Substitutions in an antibody Fv modelled against Spx

The target is the transcriptional regulator Spx, from Bacillota.

Target sequence: MVVLYNYPGCASGRKAKKWLSDHQIQYKEKDISKVFLTKKEIQNLLAKTENGTEDIISNKSNVYKKEESRINDLSISQLIKLIQEQPTILKRPIIINRDKMVVGYDEDELTIIIPKEKRARSTEINYHII

Starting Fv, with heavy (H:) and light (L:) chains each numbered sequentially: VH: QVQLLESGAELARPGASVKLSCKASGYTFSDSLMQWVRQRPGQGLEWIGAINPGSGNARYSQKFKGKATLTADTSSSTASMQLSSLASEDSAVYYCARLLTTDGYWGQGTSVTVSS VL: DIQMTQSPSSLSASLGGKVTITCKANQDVDDLLAWYQHKPGKGPRLLIYYANKLQSGISSRFSGSGSGRDYSFSISNLEPEDAATYYCLQYESEELTFGGGTKLEIK

Computed backbone of the complex, before any changes:
């Protein structure tokens, strides 16, 4: 199941949702603006990073620029709390398919983690059931 | 440069409601949670709750559920707290604050007095 | 709910001396603990975050230590301006909890 972490009004998030819909991919949207992010949710995101915490931290955010001097000295628990308190530090959207993650809207990366074969099989199942 | 300017003192009767405001300046209002804390006379600090100004979602201390309602208006960079069904125990100084940031700034406090 | 037991509730100390204040949690708070200074008529001021990290612009006379459930805060070379009430705050849980406070008087 594809999972989309997003905020309302995010332009890249809207592009990601349109891409998923245009390719007839079922997904679950987690609107992080409706609830506070939990420690476990952030731990799961960090576990899917390939290049460490910088995969999900926006170095262009105002929060990052303010916290930059100390952010590299934080433990994982301290970083999780920083994200919970100042969530606009996160890159958006975040799209997860099983153990793979795409951060932001990137059509080529989305195609790689959600292969056309999976999209075609999912579509065939829906049509046969109806 | 960062400032949190709280509304003026409130005098209320038991059973009434009041709305406190906190106007933020000197930073991007939607970037961090706004926290609310109170101090009753002769007592320590009590956390009331927090709001994410970007989303409008709030969480509350169990003690203050049903008592406090937090809102935020990003167009005016103002966080608000409504206190309902006031009792004498609600007489306190109420702070808005940015906790745990590098510029962890607090408002000057708003005094609320509940008397008959 | 995480409860913080702060001690002592008050203390007096001499200029140039050193004081130590403790906070004990009823659960592990994983170093997610801060120390605040509060003076009458002003909002509280952050001194220490993440149990032992000094806030920018705060004197190195202030220090924090501890882990798990047991935390300490110290002020060395006491100055008249250190007269205040000091609070710990745990922020491991969603519900934040202050310690009961320690009123420090300088004699």
């Amino acid at each position: 199941m594809v999972v989309l972490y997003n905020y309302p009004g995010c332009a890249s998030g809207r592009k990601a949702k349109k891409w998923l819909s245009d390719h007839q991919i079922q997904y679950k949207e987690k609107d992080i603006s409706k609830v506070f992010l939990t420690k476990k949710e952030i731990q799961n995101l960090l576990a899917k990073t390939e290049n460490g915490t910088e995969d999900i931290i926006s170095n262009k955010s105002n929060v990052y620029k303010k916290e930059e001097s100390r952010i590299n000295d934080l433990s994982i628990s301290q970083l999780i709390k920083l994200i919970q308190e100042q969530p606009t530090i996160l890159k958006r959207p975040i799209i997860i398919n099983r153990d793979k993650m795409v951060v932001g809207y990137d059509e080529d990366e989305l195609t790689i983690i959600i292969p056309k074969e999976k999209r075609a099989r999912s579509t065939e199942i829906n049509y046969h059931i109806i | 440069q960062v400032q949190l300017l709280e509304s003026g003192a409130e005098l209320a009767r038991p059973g009434a409601s009041v709305k406190l405001s906190c106007k933020a300046s000197g930073y991007t209002f939607s970037d961090s949670l706004m926290q609310w804390v109170r101090q009753r006379p002769g007592q320590g600090l009590e956390w009331i709750g927090a709001i994410n100004p970007g989303s409008g979602n709030a969480r509350y201390s169990q003690k203050f559920k049903g008592k406090a309602t937090l809102t935020a208006d990003t167009s005016s960079s103002t966080a608000s707290m409504q206190l309902s069904s006031l009792a004498s125990e609600d007489s306190a100084v109420y702070y808005c604050a940015r906790l745990l940031t590098t510029d962890g700034y607090w408002g000057q406090g708003t005094s609320v007095t509940v008397s008959s | 709910d995480i409860q913080m037991t702060q001690s002592p509730s008050s203390l007096s100390a001499s200029l140039g001396g050193k004081v130590t204040i403790t906070c004990k949690a009823n659960q592990d708070v994983d170093d997610l603990l801060a120390w605040y200074q509060h003076k009458p008529g002003k909002g509280p001021r952050l001194l220490i975050y993440y149990a032992n990290k000094l806030q920018s612009g705060i004197s190195s006379r202030f220090s924090g230590s501890g882990s798990g459930r047991d935390y300490s805060f110290s002020i060395s070379n006491l100055e008249p301006e250190d007269a205040a009430t000091y609070y710990c705050l745990q922020y491991e849980s969603e519900e934040l909890t202050f310690g009961g406070g320690t009123k420090l008087e300088i004699k």

All structures here are computer models, and every effect on binding is predicted from them rather than measured.

Step 1. H:Leu33Trp + H:Thr101Ile. In CDR-H1, H:Leu33 lies against the target's Phe36 and Glu85 (target residues carry no prefix) and shares a backbone hydrogen bond with Glu85, while H:Thr101 in CDR-H3 rests on Gln86. Grafting the pair onto the starting design loosens its predicted grip. No reliable pose emerges, so crowding by the larger side chains is only a guess. The starting design remains the parent, the best so far, on which the next step builds.

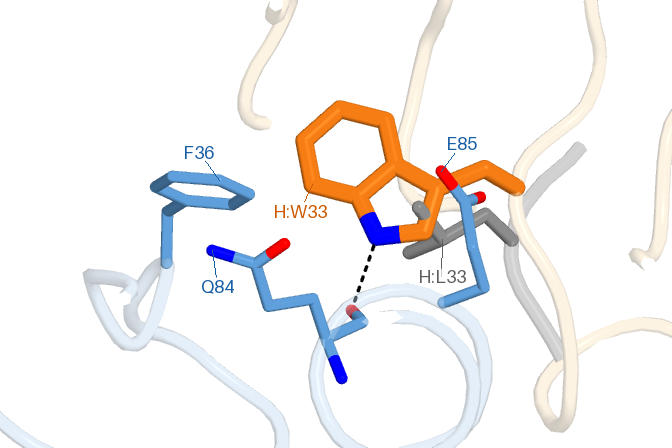
H:Leu33Trp beside Phe36, Gln84 and Glu85, with the old side chain gray, the new one orange and target residues blue. Only one of the repeated predictions is pictured each time, with dashes for its possible hydrogen bonds; the text goes by what most predictions agree on, which may be fewer bonds.

Step 2. L:Leu96Tyr. This CDR-L3 leucine only grazes Lys81. Should tyrosine be adopted, the target is expected to be held more tightly. The ring packs against Glu85 and the residue hydrogen-bonds to it, so the gain probably comes from reaching a carboxylate with a donor that leucine lacks. This becomes the parent.

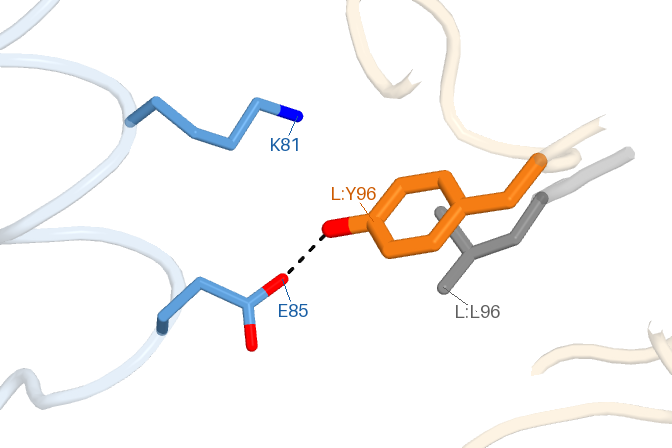
L:Leu96Tyr with Lys81 and Glu85.

Step 3. H:Leu33Val. The leucine still contacts Phe36 and Glu85. For predicted binding, the direction is essentially flat. Valine keeps both the packing and the backbone bond, suggesting that leucine's extra length contributes little. The parent stays.

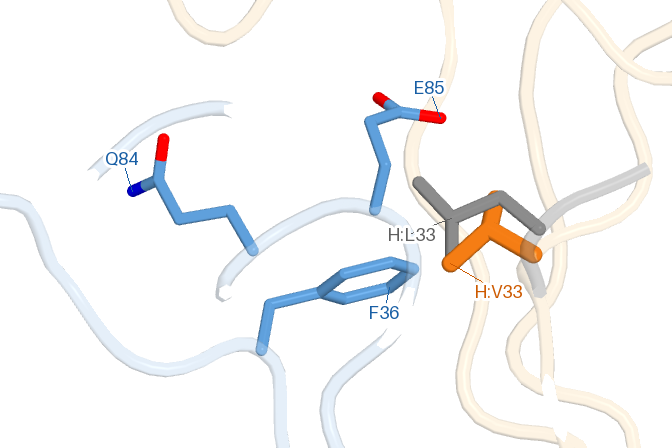
H:Leu33Val with Phe36, Gln84 and Glu85.

Step 4. H:Gly26Tyr. This CDR-H1 glycine just brushes Lys66. Bearing the substitution, the Fv is predicted to bind about as strongly as before. The tyrosine finds no lasting partner, apparently lying too far out to matter, and is not kept.

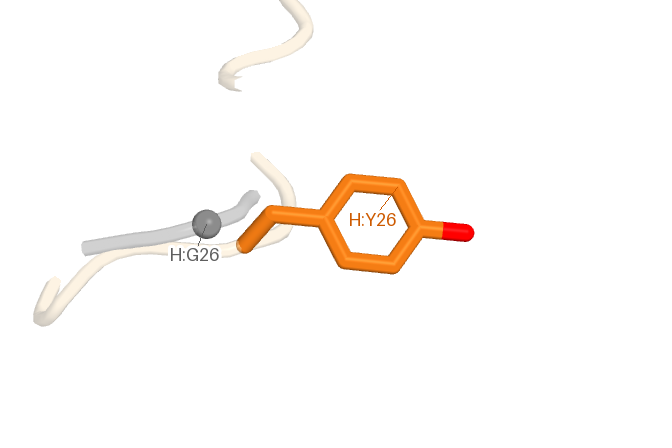
H:Gly26Tyr, with no target residue near enough to draw.

Step 5. H:Ala50Glu + L:Leu32Phe. H:Ala50 in CDR-H2 is marginally in touch with Phe36, and L:Leu32 in CDR-L1 packs against helical Gln78 and Lys81. Compared with the parent, the pair produces looser modelled binding and is dropped. There is no dependable pose to inspect. A charge near Phe36 or a bulky ring against the helix could each be responsible.

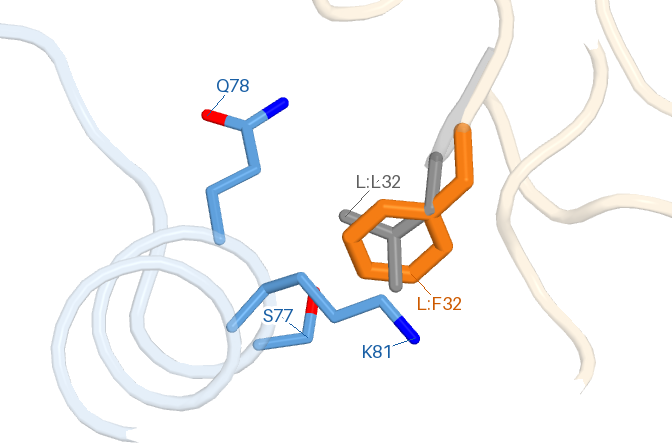
L:Leu32Phe with Ser77, Gln78 and Lys81.

Step 6. L:Ser93Tyr. The CDR-L3 serine makes glancing contact with Lys81. Putting tyrosine here leaves the predicted grip much as it was. Its contact with Lys81 is just as faint, so the ring seems to add no useful surface, and the serine stays.

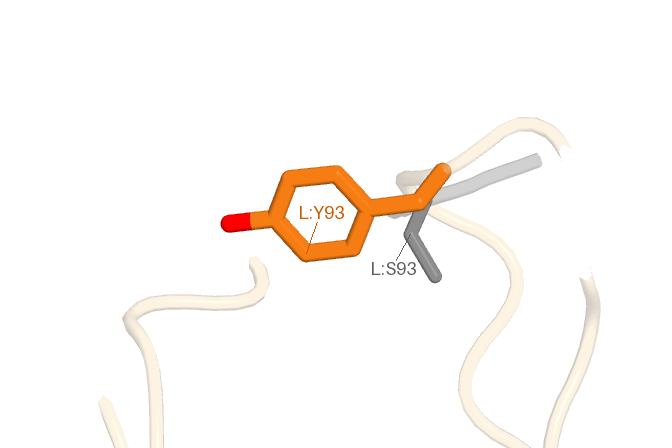
L:Ser93Tyr, with no target residue within drawing range.

Step 7. H:Asp31Tyr + H:Thr102Tyr. H:Asp31 in CDR-H1 lies against Val63 and hydrogen-bonds to Thr88, while H:Thr102 in CDR-H3 hydrogen-bonds to Glu67 and Arg70. With both replaced, the target is predicted to be held far more weakly. The model settles on no trustworthy pose. Plausibly these compact polar sites cannot take rings, though the blame cannot be divided. Both substitutions are discarded.

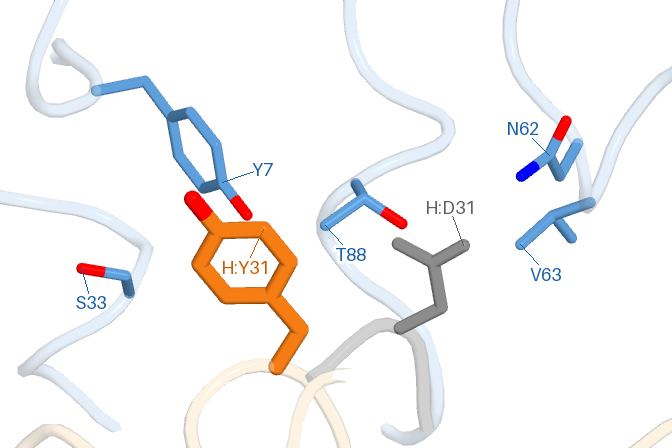
H:Asp31Tyr among Tyr7, Ser33, Asn62, Val63 and Thr88.

Step 8. H:Ser30Arg. This CDR-H1 serine skims Thr88. Computed binding moves neither clearly up nor down. Arginine only brushes Tyr7 and Thr88 and finds no acidic partner, which may explain the indifference. The parent is unchanged.

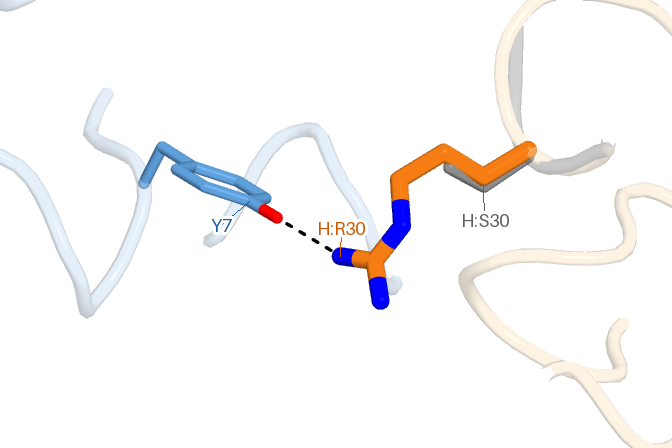
H:Ser30Arg near Tyr7.

Step 9. H:Ser55Gly + H:Thr101Ser. H:Ser55 in CDR-H2 sits against the target loop at Ser33 and Lys34, with a backbone hydrogen bond to Ser33, and H:Thr101 rests on Gln86. With these substitutions, the Fv is predicted to bind much more strongly. Both smaller residues make only light contact, but their neighbours adjust. H:Asn52 packs against Ser33 and bonds to the Lys34 backbone, and H:Ser30 bonds to Tyr7, while H:Asn57 gives up some contacts. Trimming may let the loops seat better, although neither substitution can be credited alone. The pair is carried forward.

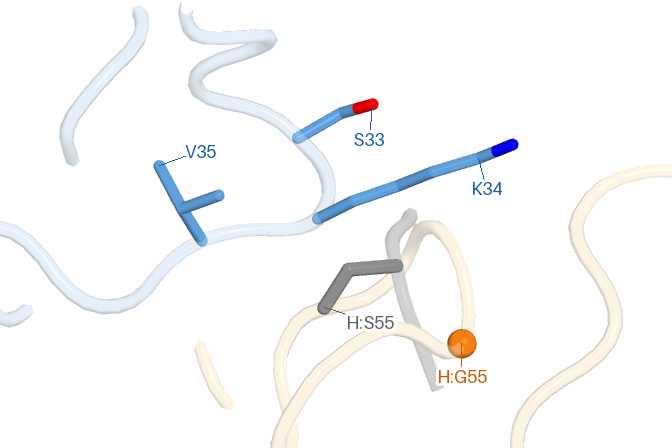
H:Ser55Gly beside Ser33, Lys34 and Val35.

Step 10. H:Asp31Phe + H:Leu33Ile. The aspartate engages Val63 and Thr88, and the leucine Phe36 and Glu85. Relative to the new parent, the pair gives far looser predicted binding and is set aside. H:Phe31 packs against Tyr7 and Thr88 but cannot make the aspartate's hydrogen bond, and H:Ile33 keeps its packing without the backbone bond to Glu85. The bonds from H:Thr28 to Asn62 and from H:Leu100 to Arg70 also go. Since valine is tolerated at H:33 and step 7 also puts a ring at H:31, losing the aspartate is the likelier cause.

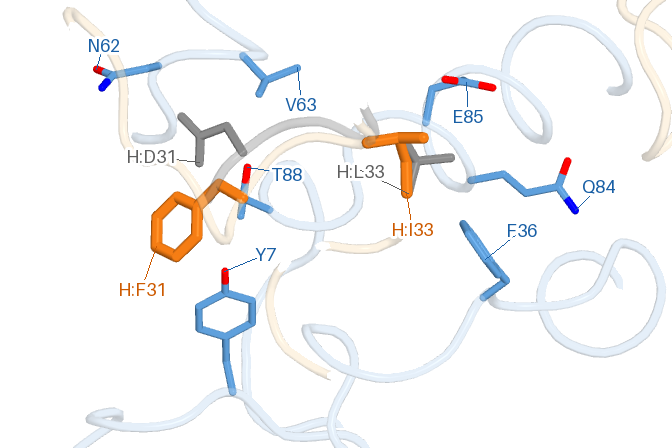
H:Asp31Phe + H:Leu33Ile with Tyr7, Phe36, Val63, Glu85 and Thr88.

Step 11. H:Gly56Trp + L:Leu32His. The CDR-H2 glycine barely reaches Lys34, and the leucine lies on Gln78 and Lys81. Introducing both weakens the modelled grip, so the parent stands. Tryptophan finds no stable contact, and H:Asn52 and H:Asn57 lose their bonds to the Lys34 backbone. Histidine packs against Ser77 and Lys81 and bonds to the Ser77 backbone, but leaves Gln78. Either a disturbed CDR-H2 or that shift along the helix could account for the loss.

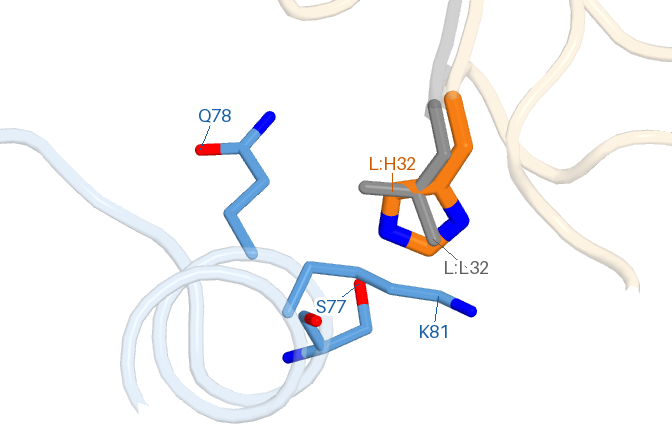
L:Leu32His against Ser77, Gln78 and Lys81.

Step 12. L:Leu32Phe + L:Tyr96Phe. L:Leu32 covers Gln78 and Lys81, and L:Tyr96 hydrogen-bonds to Glu85. Should both become phenylalanine, a weaker hold is predicted. L:Phe32 spreads over Ser77, Gln78 and Lys81, but L:Asp30 loses its bond to Ser77 and L:Glu92 its salt bridge to Lys39. Lacking the hydroxyl, L:Phe96 hardly meets Glu85. That fits the reading of step 2, though the ring at L:32 may also cost something. Neither is kept.

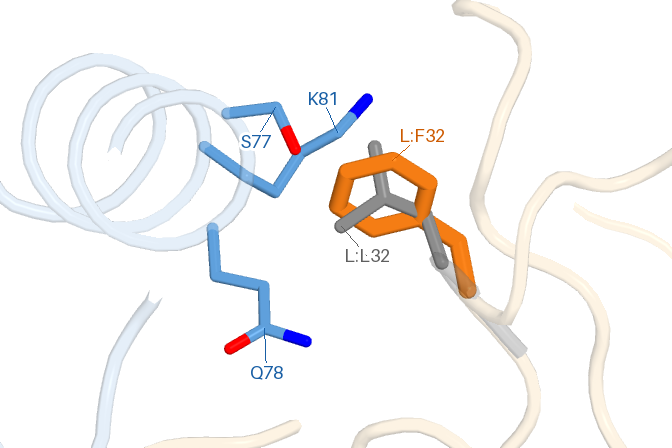
L:Leu32Phe alongside Ser77, Gln78 and Lys81.

Step 13. H:Thr102Glu. The threonine hydrogen-bonds to Glu67 and Arg70 and also holds Glu67 through its backbone. The predicted direction for binding is downward. Glutamate keeps the backbone bond and forms a salt bridge with Arg70, but brings its charge close to Glu67. Repulsion probably outweighs the bridge, whereas a small neutral hydroxyl suits both neighbours. Threonine stays.

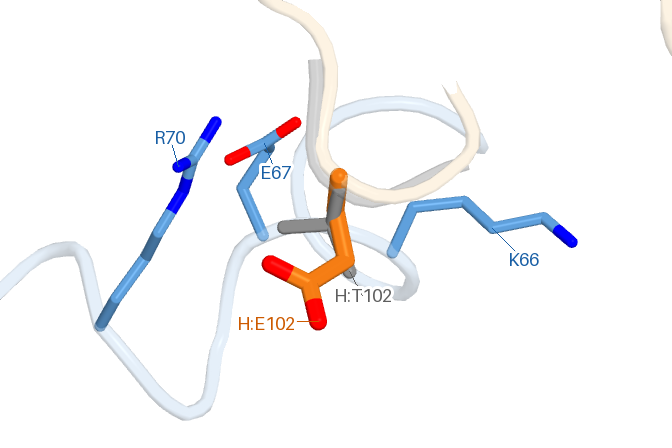
H:Thr102Glu with Lys66, Glu67 and Arg70.

Step 14. H:Leu33Asn + H:Gly54Tyr. H:Leu33 contacts Phe36 and Glu85, and H:Gly54 in CDR-H2 shares a backbone hydrogen bond with Ser33. Carrying both substitutions, the Fv binds with roughly unchanged predicted strength. Asparagine keeps the backbone bond to Glu85 and trades Phe36 packing for hydrogen bonds to Glu85 and the Gln84 backbone. Tyrosine lies against Tyr7 and Ser33 and bonds to the Pro8 backbone, but the backbone bond to Ser33 is gone. Gains and losses seem to cancel, and the parent is retained.

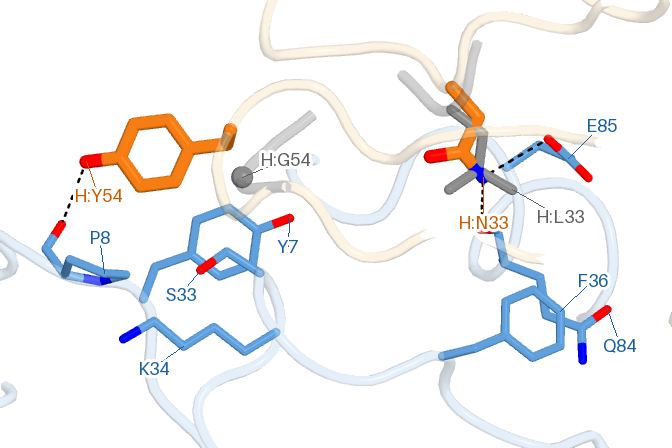
H:Leu33Asn + H:Gly54Tyr with Tyr7, Pro8, Ser33, Phe36, Gln84 and Glu85.

Step 15. H:Gly56Arg. The glycine is only fleetingly in contact with Lys34. Against the parent, arginine produces looser computed binding and is not adopted. It has no steady partner, and the bonds from H:Asn52 and H:Asn57 to the Lys34 backbone vanish, as they do with tryptophan. Such different side chains causing the same disruption suggests that the turn needs glycine's backbone freedom.

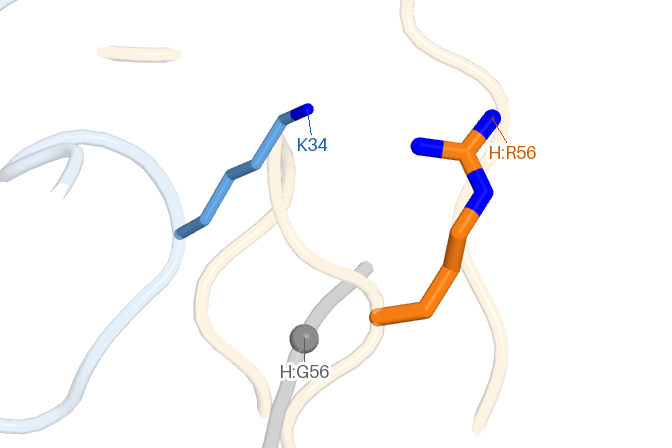
H:Gly56Arg near Lys34.

Step 16. L:Asp30His + L:Tyr91Asn. L:Asp30 in CDR-L1 hydrogen-bonds to Ser77, and L:Tyr91 in CDR-L3 packs against Lys81 and bonds to it through its backbone. Grafting the pair onto the parent improves its predicted grip. Histidine now packs against Ser77, and asparagine keeps the Lys81 contacts while adding a hydrogen bond to Glu85. H:Ser101 also bonds to Glu85 and H:Leu100 settles against Gln86, although H:Gln35 releases Glu85, H:Ser30 releases Tyr7 and H:Asn52 loses its bond to Lys34. A better set of donors around Glu85 is a plausible explanation, but the substitutions are not separated. Both are carried forward.

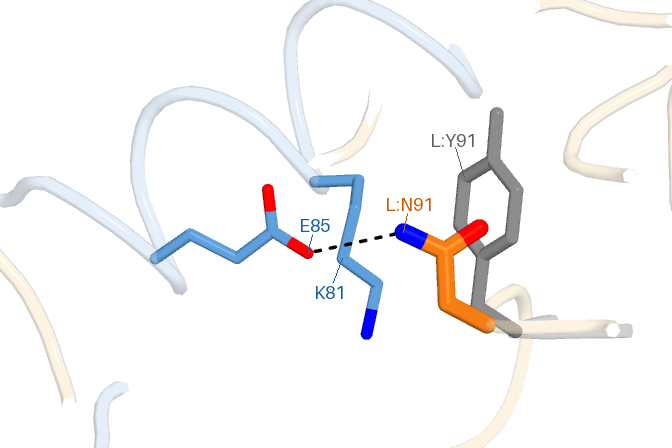
L:Tyr91Asn with Lys81 and Glu85.

Step 17. H:Arg59Ile + L:Glu92Asp. H:Arg59 in CDR-H2 lies against Phe36, and L:Glu92 in CDR-L3 forms a salt bridge with Lys39. With these in place, the target is expected to be held about equally tightly. Isoleucine still covers Phe36, and aspartate keeps the bridge and adds a backbone bond to Lys39, while H:Ser101 loses its side-chain bond to Glu85. Each replacement appears to do its predecessor's job, and the parent stays.

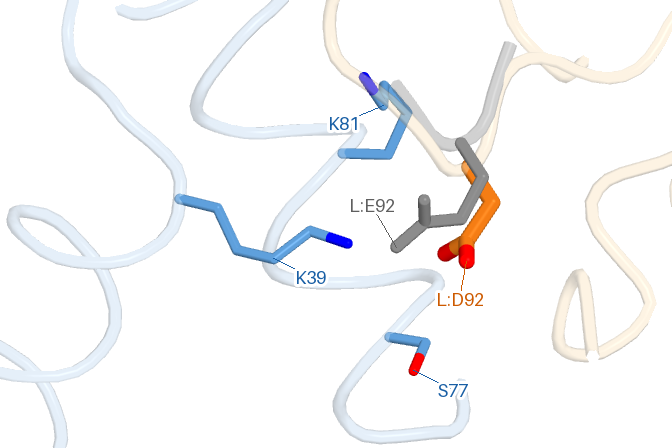
L:Glu92Asp with Lys39, Ser77 and Lys81.

The best design is the one from step 16, carrying H:Ser55Gly + H:Thr101Ser + L:Asp30His + L:Tyr91Asn + L:Leu96Tyr. It is predicted to bind far better than the starting Fv, with a confidently modelled interface.

Final sequence: VH: QVQLLESGAELARPGASVKLSCKASGYTFSDSLMQWVRQRPGQGLEWIGAINPGGGNARYSQKFKGKATLTADTSSSTASMQLSSLASEDSAVYYCARLLSTDGYWGQGTSVTVSS VL: DIQMTQSPSSLSASLGGKVTITCKANQDVHDLLAWYQHKPGKGPRLLIYYANKLQSGISSRFSGSGSGRDYSFSISNLEPEDAATYYCLQNESEEYTFGGGTKLEIK

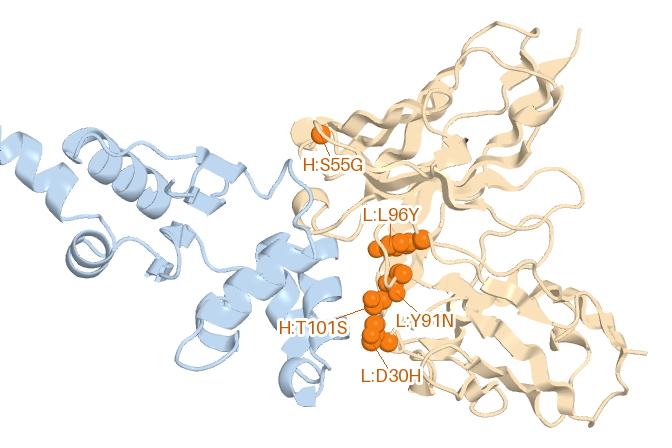
The final complex, with the target pale blue, the Fv pale orange and side chains that differ from the start shown as orange spheres.

The predictions favor, above all, neutral hydrogen-bond donors around Glu85, supplied by L:Tyr96, L:Asn91 and H:Ser101. Nearby, H:33 accepts leucine or valine against Phe36 while keeping its backbone bond to Glu85, and H:59 covers Phe36 with arginine or isoleucine. The target loop from Ser33 to Val35 seems best met by H:Asn52 and a glycine-rich turn, with glycine preserved at H:56. Compact polar residues are favored at H:31, facing Thr88, and at H:102, between Glu67 and Arg70. Leucine remains the best choice seen at L:32, over Ser77, Gln78 and Lys81, and the acids at L:92 and H:103 pair with Lys39 and Lys66.

The models argue against a negative charge beside Glu67 and, less directly because those substitutions come in pairs, against rings at H:31 or L:32. Large side chains at the rim, at H:26, H:30 or L:93, bring no predicted benefit.